# Reading the interface between a minibinder and a phospholipase D-like protein

The starting design is a helical, 73-residue minibinder whose first helix lies against a phospholipase D-like protein from Exiguobacterium. All structures and binding effects here are computed predictions, not measurements.

Target: MVLKSRITESESSIVLSVAAGQTIHLIEKCFVHAHPISNGYNYTPTKYITFRQANGGVMNKIYNIDRTFPIEMKSWEKEINQFDIPENIKKELTMYITSRYKDFDFDKAPKYKFYLLRLLCELPNNPHPPSNNAGGWYYDLKDLKESTGVVNTIKKSK

Starting design: DLEEIIRALRRIMFRLEELADAVANAIQEAEGSSEGNDEVEMLRAEYEVIQRIISFLEQLAEILEEMRRRRSQ

Modelled complex:
Amino acid sequence: MVLKSRITESESSIVLSVAAGQTIHLIEKCFVHAHPISNGYNYTPTKYITFRQANGGVMNKIYNIDRTFPIEMKSWEKEINQFDIPENIKKELTMYITSRYKDFDFDKAPKYKFYLLRLLCELPNNPHPPSNNAGGWYYDLKDLKESTGVVNTIKKSK
Amino acid sequence: DLEEIIRALRRIMFRLEELADAVANAIQEAEGSSEGNDEVEMLRAEYEVIQRIISFLEQLAEILEEMRRRRSQ
Repeated sequence: MVLKSRITESESSIVLSVAAGQTIHLIEKCFVHAHPISNGYNYTPTKYITFRQANGGVMNKIYNIDRTFPIEMKSWEKEINQFDIPENIKKELTMYITSRYKDFDFDKAPKYKFYLLRLLCELPNNPHPPSNNAGGWYYDLKDLKESTGVVNTIKKSK
Repeated sequence: DLEEIIRALRRIMFRLEELADAVANAIQEAEGSSEGNDEVEMLRAEYEVIQRIISFLEQLAEILEEMRRRRSQ
């Protein structure tokens, strides 16, 4: 029980890390993230997500992923109204989508995968990779919390 | 209008970040293939160009944000 339970808990502590240099403020305000549903975004499912910022890829917060779902962007208002989710979450989704349309876009694919987030913890140690790499990367939650600055990704098999 | 230029610049950087993500993920997929060496080399060159453009645009955005702050004072 002791060692094998701790190994199981460690494996459940994998954190997906994605770049969000321009959208980080929307993510933090709305607790929503989204990316196209397309070949370039086939991430391994995880319980946790963090975001690499423009300033060297600093990851200063970790979020729980409460739900994910696809939304067809040409009918996003109808789909959100039909979801069985709390009204305040519908308002946060609406705020994220309208702000992103105003300042950015949703034009890479017909559908986007949306993540509903809840703050797990802040990382005052400001962990960051040795160099800010694009794409999806994976970290151990403990490594992110205990880093003195630079943190290395978990090596994963294909 | 300075604010419109800054907004357009941030939109361009956002699109380039999405492209960089797609290219980085494609490199990882191609490296898993025994016959993807030429494709990987081309993808890495594309990635480097994208990152250089993003870096330049971030520097330009910083300059424009400073100009905007000075105009408002």

On helix 1, binder Phe14 rests among target Gln22, Thr23, Arg100, Phe104 and Asp105, flanked by salt bridges. From helix 2, binder Tyr47 reaches target Ala134. Below, residues belong to the binder unless marked as the target's, and the parent sequence is the best design so far.

## p.Phe14Tyr/p.Glu17Asp

Problem: Phe14 lies against target Phe104, and Glu17 hydrogen-bonds to target Gln22. What follows from adding a ring hydroxyl and shortening the acid?

Solution: The predicted effect is strongly negative, and no reliable pose emerges. Crowding or lost reach could be responsible.

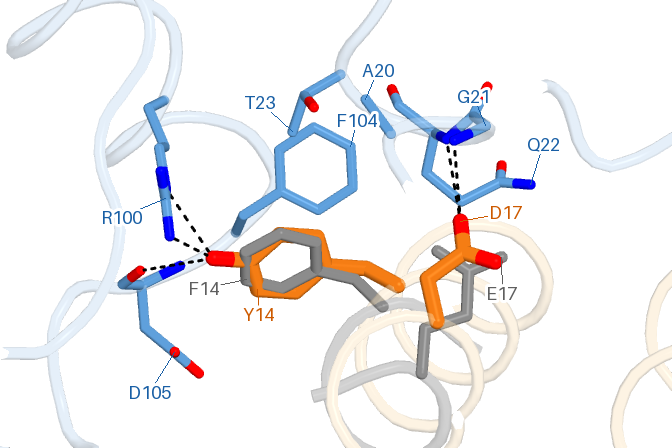
Substitutions p.Phe14Tyr/p.Glu17Asp, with old side chains gray, new ones orange, and target residues including Gln22 and Phe104 blue. Throughout, dashed lines are the polar contacts of just the one model drawn; the text goes by what most predictions agree on, which may be fewer bonds.

## p.Arg11Lys/p.Phe14Ala

Problem: Arg11 hydrogen-bonds to the target backbone from Lys102 to Phe104, beside Phe14's site. Can smaller residues serve?

Solution: The design cannot be placed confidently, and the predicted effect is strongly negative. Lysine offers fewer hydrogen-bond donors and alanine removes the ring, so either may cost an anchor.

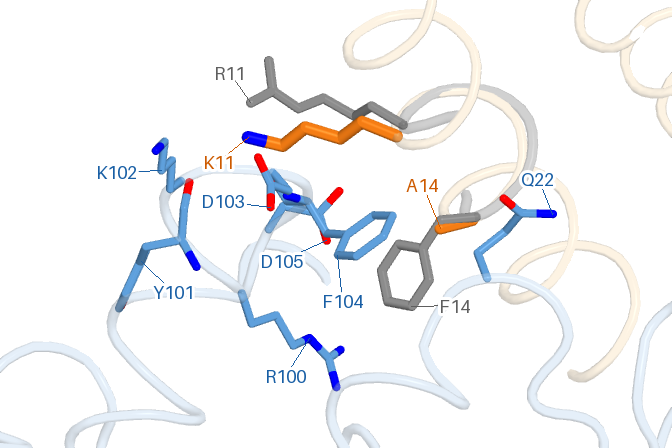
Substitutions p.Arg11Lys/p.Phe14Ala, overlaid on the parent pose, near target Asp103 and Phe104.

## p.Arg11Ile/p.Glu18Trp

Problem: Arg11 holds the target backbone, while Glu18 pairs with target Arg100. What if both become hydrophobic?

Solution: A negative effect is predicted. The pose is uncertain, but neither replacement can reproduce those polar interactions, which may explain it.

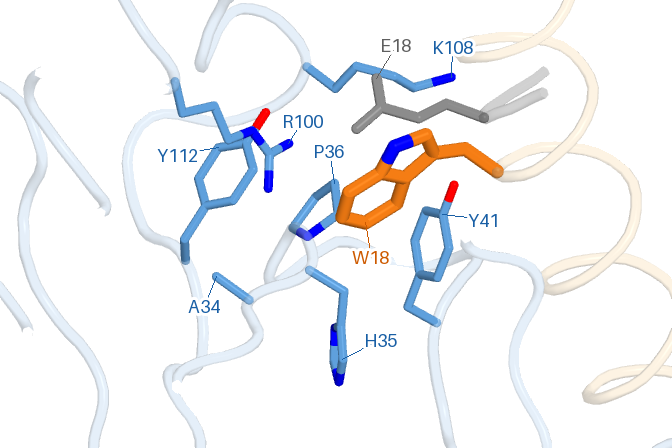
Substitution p.Glu18Trp near target Pro36, Arg100 and Lys108.

## p.Glu17Asp/p.Ala20Ser

Problem: Glu17 contacts target Gly21 and Gln22, and Ala20 grazes target Ala134. How do a shorter acid and a new hydroxyl fare?

Solution: The predicted effect is negative, with no dependable pose. Aspartate may fall short, though serine could contribute.

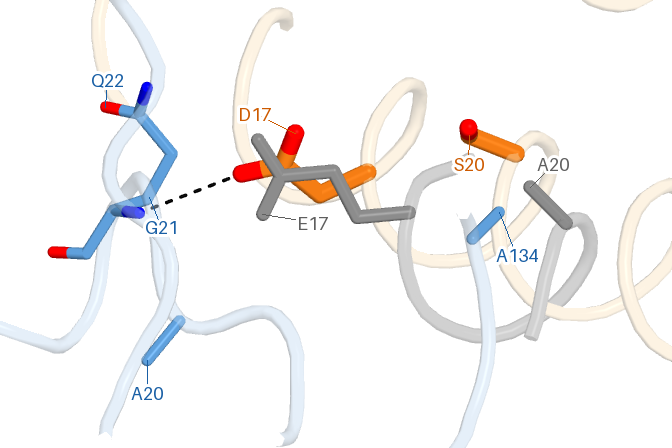
Substitutions p.Glu17Asp/p.Ala20Ser near target Gln22 and Ala134.

## p.Asn25Gly/p.Ala26Gln

Problem: Asn25 hydrogen-bonds to the backbone of target Gly40, while Ala26 has no steady partner. What if one side chain goes and the other grows?

Solution: The predicted effect is strongly positive, and both substitutions carry forward. Gly25 and Gln26 only brush the target loop around Gly40, but Arg15, Glu18 and Glu29 gain contacts with target Lys108, Pro36 and Asn42, respectively. Removing bulk may let the helix settle, although neither substitution is tested alone.

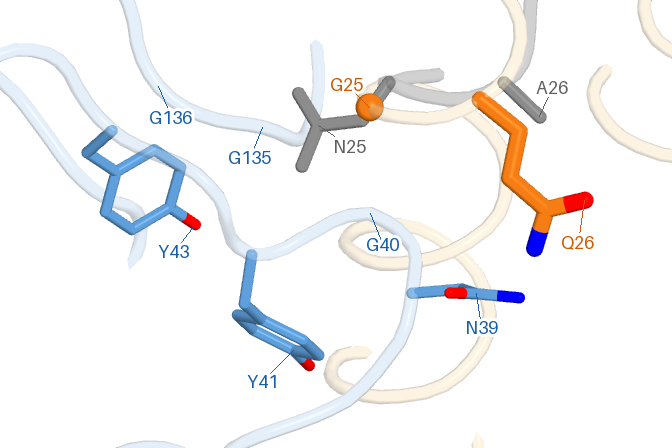
Substitutions p.Asn25Gly/p.Ala26Gln beside target Asn39 and Gly40.

## p.Phe14Trp/p.Arg15Lys

Problem: Phe14 touches target Phe104, and Arg15 forms salt bridges with target Asp105 and Asp107. What do a larger ring and a different cation bring?

Solution: They bring a strongly negative predicted effect and an unresolved pose. Tryptophan may be too bulky, or lysine may bridge the acids poorly.

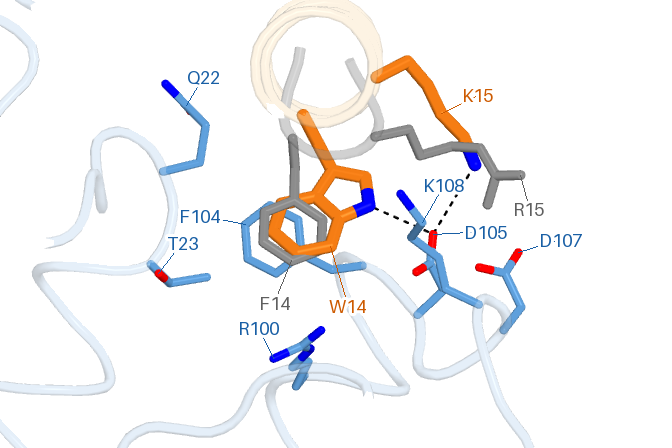
Substitutions p.Phe14Trp/p.Arg15Lys near target Phe104, Asp105 and Asp107.

## p.Glu17Asp/p.Tyr47Phe

Problem: Glu17 hydrogen-bonds to target Gln22, and Tyr47 to the backbone of target Ala134. What if the acid shortens and the ring loses its hydroxyl?

Solution: A strongly negative effect is predicted, without a trustworthy pose. Both substitutions plausibly sacrifice hydrogen bonds.

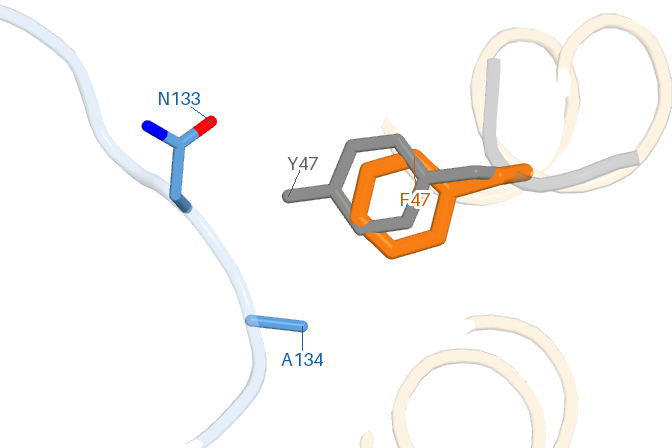
Substitution p.Tyr47Phe beside target Asn133 and Ala134.

## p.Arg15Tyr/p.Gln51Asn

Problem: Arg15 pairs with target Asp105 and Asp107, while Gln51 skims target Ala134. How do an aromatic ring and a shorter amide compare?

Solution: The predicted effect is positive, making this the parent sequence. Tyr15 lies against target Asp107 and Lys108, keeping a backbone hydrogen bond to the latter. Asn51 meets target Asn133 and bonds to the backbone of target Ala134. Better fit at either site may outweigh the lost salt bridges.

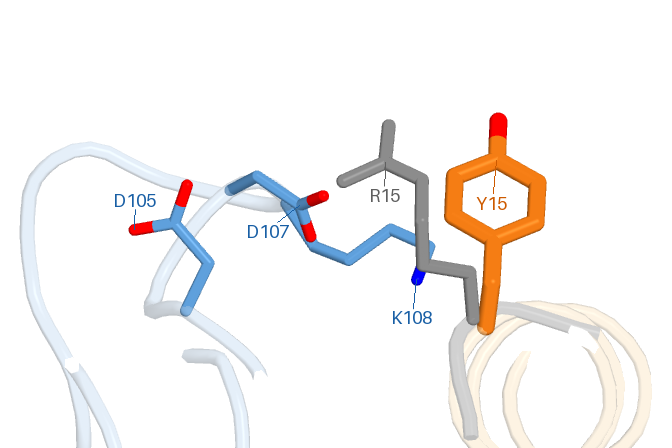
Substitution p.Arg15Tyr beside target Asp107 and Lys108.

## p.Glu29Ile/p.Asn51Tyr

Problem: Glu29 lightly contacts target Asn39 and Asn42, and Asn51 bonds to target Ala134. What do more hydrophobic residues do here?

Solution: Their predicted effect is strongly negative. The binder shifts, leaving Ile29 and Tyr51 grazing target Lys158 and Ala19, and Arg11 loses bonds to the target backbone. Tyrosine may not fit where the small amide does.

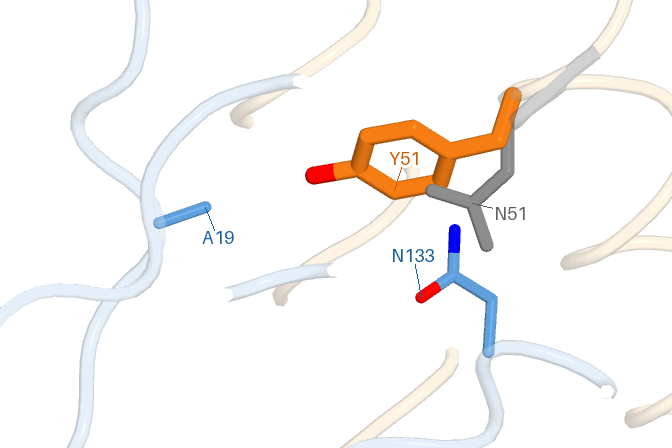
Substitution p.Asn51Tyr near target Ala19 and Asn133, with the parent overlaid on the new pose.

## p.Phe14His/p.Ser55Arg

Problem: Phe14 sits against target Arg100 and Phe104, while Ser55 makes no lasting contact. What about a polar ring and a long cation?

Solution: Both join the parent sequence, as the predicted effect is positive. His14 keeps most of the ring packing and hydrogen-bonds to target Arg100. Arg55 bonds to target Asn133 and the backbone of target Asn132. Either residue's new bonds could explain the gain.

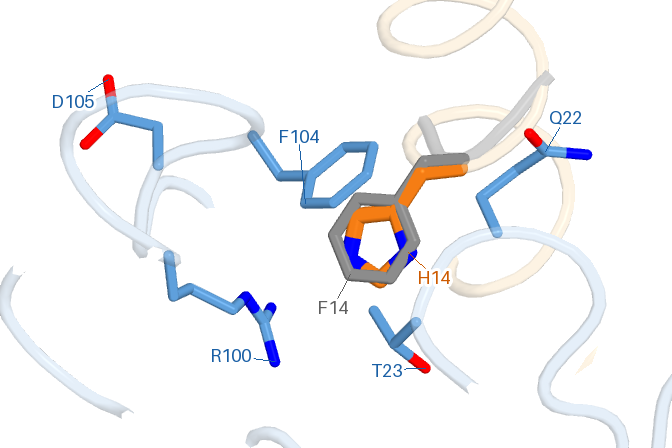
Substitution p.Phe14His among target Gln22, Arg100 and Phe104.

## p.Leu19Glu/p.Glu58Asp

Problem: Leu19 brushes target Lys108, and Glu58 bonds to the backbone of target Asn55. What comes of adding one acid and shortening another?

Solution: The predicted effect is negative. Glu19 gains a salt bridge to target Lys108 as Glu18 loses its own, and Asp58 merely grazes target Ala54. The exchanged bridge probably cannot repay the lost backbone bonds.

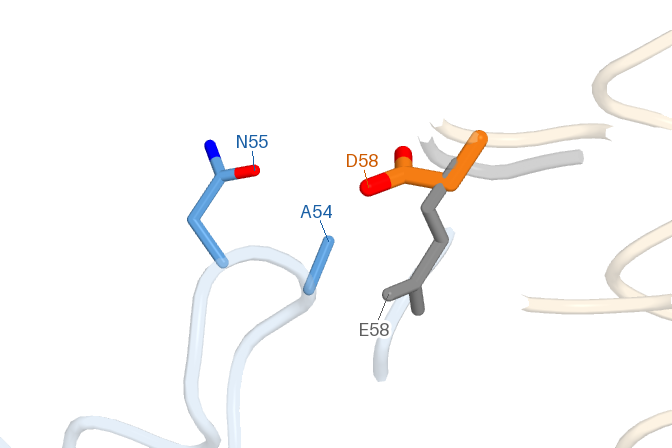
Substitution p.Glu58Asp beside target Ala54 and Asn55.

## p.Ala22Ser/p.Gln28Lys

Problem: Ala22 rests on target Tyr41, and Gln28 skims target Gly136. Do a hydroxyl and an amine matter?

Solution: The predicted effect is about neutral, so the parent sequence stays. Ser22 and Lys28 bond to the target backbone at Asn39 and Gly136, but Asp21 loses its bond to target Tyr41, perhaps offsetting them.

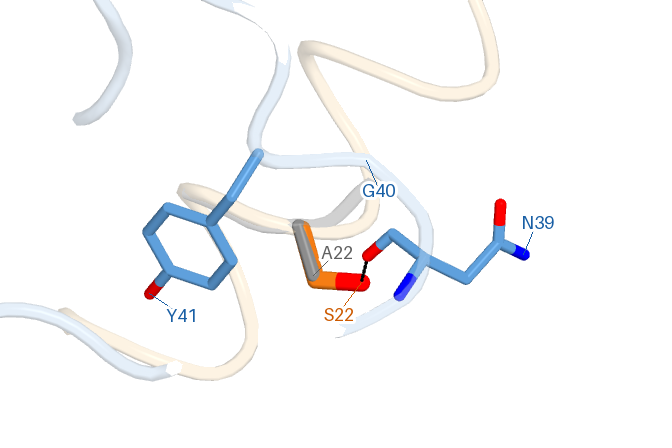
Substitution p.Ala22Ser beside target Asn39 and Tyr41.

## p.His14Tyr/p.Gln28His

Problem: His14 bonds to target Arg100, while Gln28 scarcely reaches target Gly136. How do tyrosine and histidine perform?

Solution: A strongly negative effect is predicted, and the pose is unclear. Both designs containing Tyr14 fare badly, suggesting limited room, though each carries another substitution.

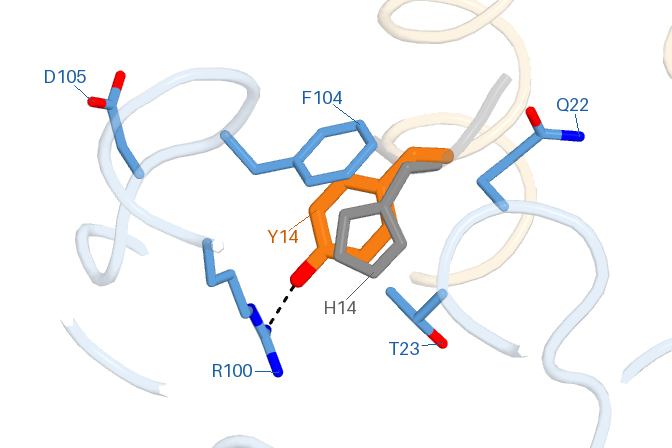
Substitution p.His14Tyr among target Gln22, Arg100 and Phe104.

## p.Asp21Thr/p.Ala22Ser

Problem: Both parent residues touch target Tyr41, and Asp21 bonds to the backbone of target Gly135. What changes with small hydroxyl-bearing replacements?

Solution: The predicted effect is roughly neutral, and neither is kept. Thr21 preserves that backbone bond and Ser22 adds one to target Asn39, so the charge at position 21 appears dispensable.

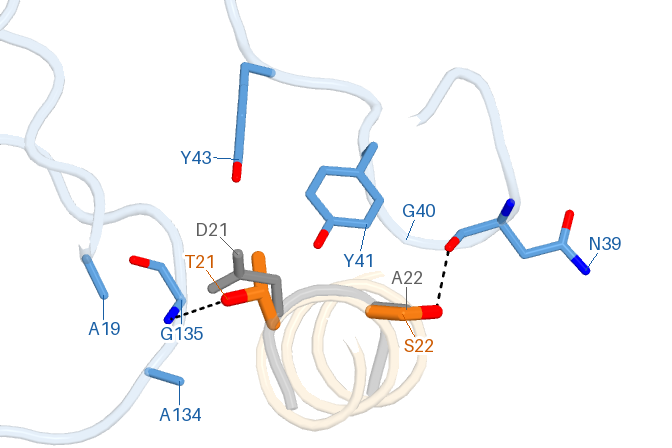
Substitutions p.Asp21Thr/p.Ala22Ser near target Asn39, Tyr41 and Gly135.

## p.Glu18Leu/p.Asp21Ser

Problem: Glu18 pairs with target Arg100 and Lys108, and Asp21 bonds to target Tyr41 and Gly135. What if both charges disappear?

Solution: Essentially no change is predicted, and the parent sequence stands. Leu18 retains only a backbone bond to target Tyr41, while Ser21 still holds target Gly135. Relief from repulsion by target Asp107 may balance the lost bridges.

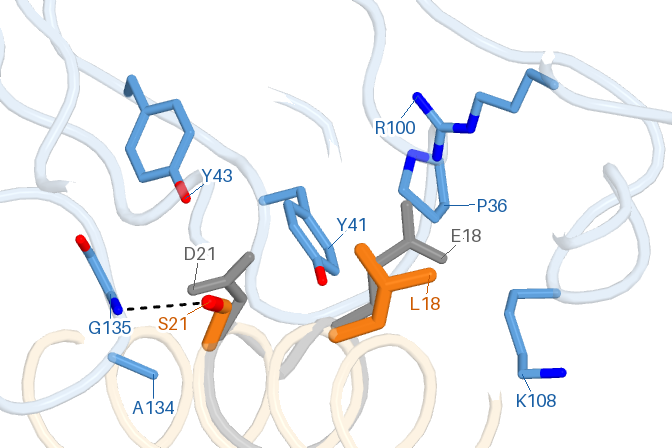
Substitutions p.Glu18Leu/p.Asp21Ser near target Tyr41, Arg100 and Gly135.

## p.Glu18Arg/p.Gly25Ala

Problem: Glu18 faces target Arg100 and Lys108, and Gly25 grazes target Gly40. What do charge reversal and an added methyl produce?

Solution: The predicted effect is strongly negative, with no credible placement. Charge repulsion and crowding of the target loop are both plausible causes.

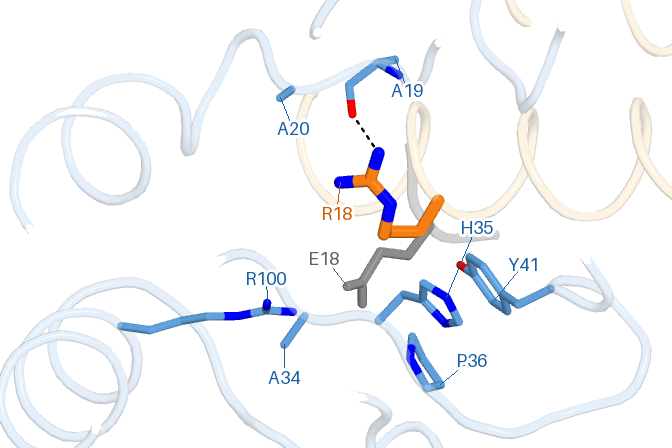
Substitution p.Glu18Arg near target Pro36, Tyr41 and Arg100.

## p.Arg10Glu/p.Glu58Tyr

Problem: Arg10 hydrogen-bonds to target Gln22, and Glu58 to target Asn55. Can an acid and a ring take their places?

Solution: This design has a strongly negative predicted effect. Glu10 only brushes target Gln22 and Phe104, Tyr58 rests on target Ala54, and His14 loses packing. The missing hydrogen bonds probably loosen both helices' hold.

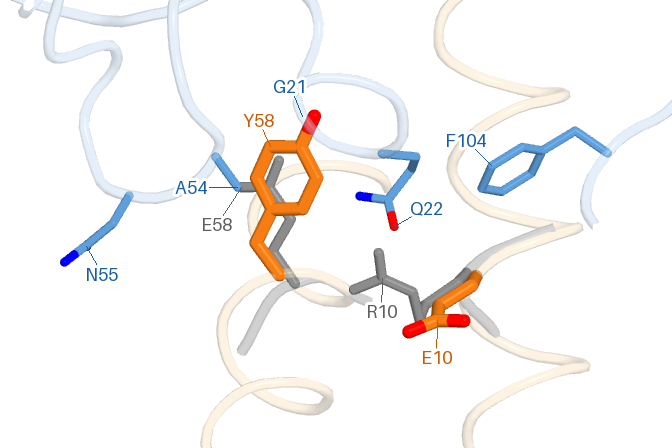
Substitutions p.Arg10Glu/p.Glu58Tyr near target Gln22, Ala54 and Asn55.

## p.Tyr15Asn/p.Gly25Asn

Problem: Tyr15 covers target Asp107 and Lys108, and Gly25 skims target Gly40. How does asparagine suit these sites?

Solution: The predicted effect is negative, even though Asn15 bonds to target Lys108 and Asn25 to the backbone of target Gly40. His14 loses packing, suggesting that the helix sits less well.

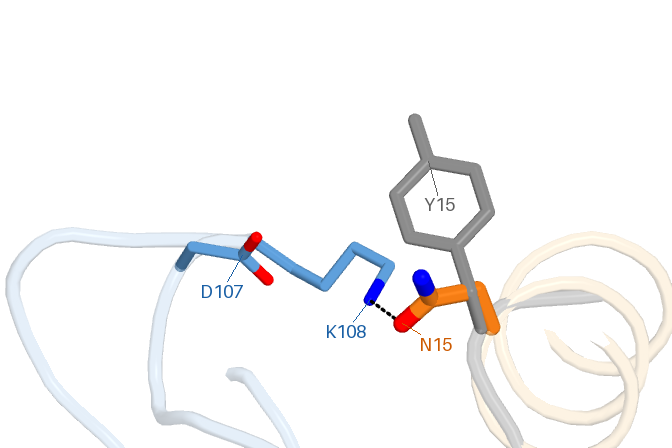
Substitution p.Tyr15Asn beside target Asp107 and Lys108.

## p.Glu58Asp/p.Glu62Ala

Problem: Glu58 lies against target Ala54 and Asn55, and Glu62 grazes the latter. What does trimming both do?

Solution: A strongly negative effect is predicted. Asp58 keeps the backbone bond to target Asn55 but loses its packing, Ala62 has no steady partner, and His14, Tyr47 and Arg55 shed contacts. These losses only partly explain so large an effect.

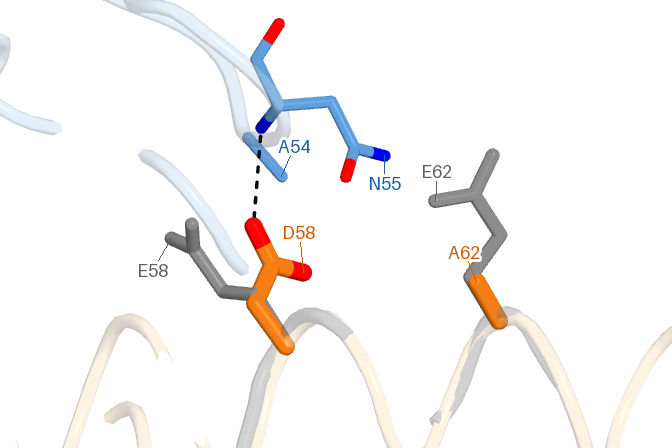
Substitutions p.Glu58Asp/p.Glu62Ala beside target Ala54 and Asn55.

## What this target wants

The best design carries p.Phe14His/p.Arg15Tyr/p.Asn25Gly/p.Ala26Gln/p.Gln51Asn/p.Ser55Arg. Its interface is confidently modelled, and its predicted effect relative to the start is strongly positive.

Final design: DLEEIIRALRRIMHYLEELADAVAGQIQEAEGSSEGNDEVEMLRAEYEVINRIIRFLEQLAEILEEMRRRRSQ

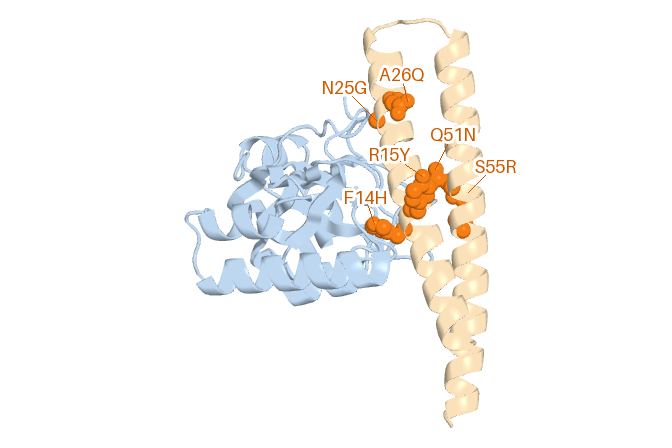
The final complex, with the target pale blue, the binder pale orange and substituted side chains as orange spheres.

Because substitutions come in pairs, individual preferences remain inferences. On helix 1, the predictions favor Arg10 and Arg11 for hydrogen bonds to the target backbone, a compact ring at 14, tyrosine at 15, glutamate's reach at 17, and glycine at 25 beside Gln26. Positions 18 and 21 tolerate some uncharged replacements. On helix 2, the favored residues are Tyr47, Asn51 and Arg55, which bond to the target loop from Asn132 to Ala134, and Glu58, which reaches target Asn55.

The predictions disfavor larger rings or alanine at 14, aspartate at 17 or 58, charge reversal at 10 or 18, and added bulk at 25 or 51. New hydrogen bonds and salt bridges appear to offer little when they come at the expense of the surrounding fit.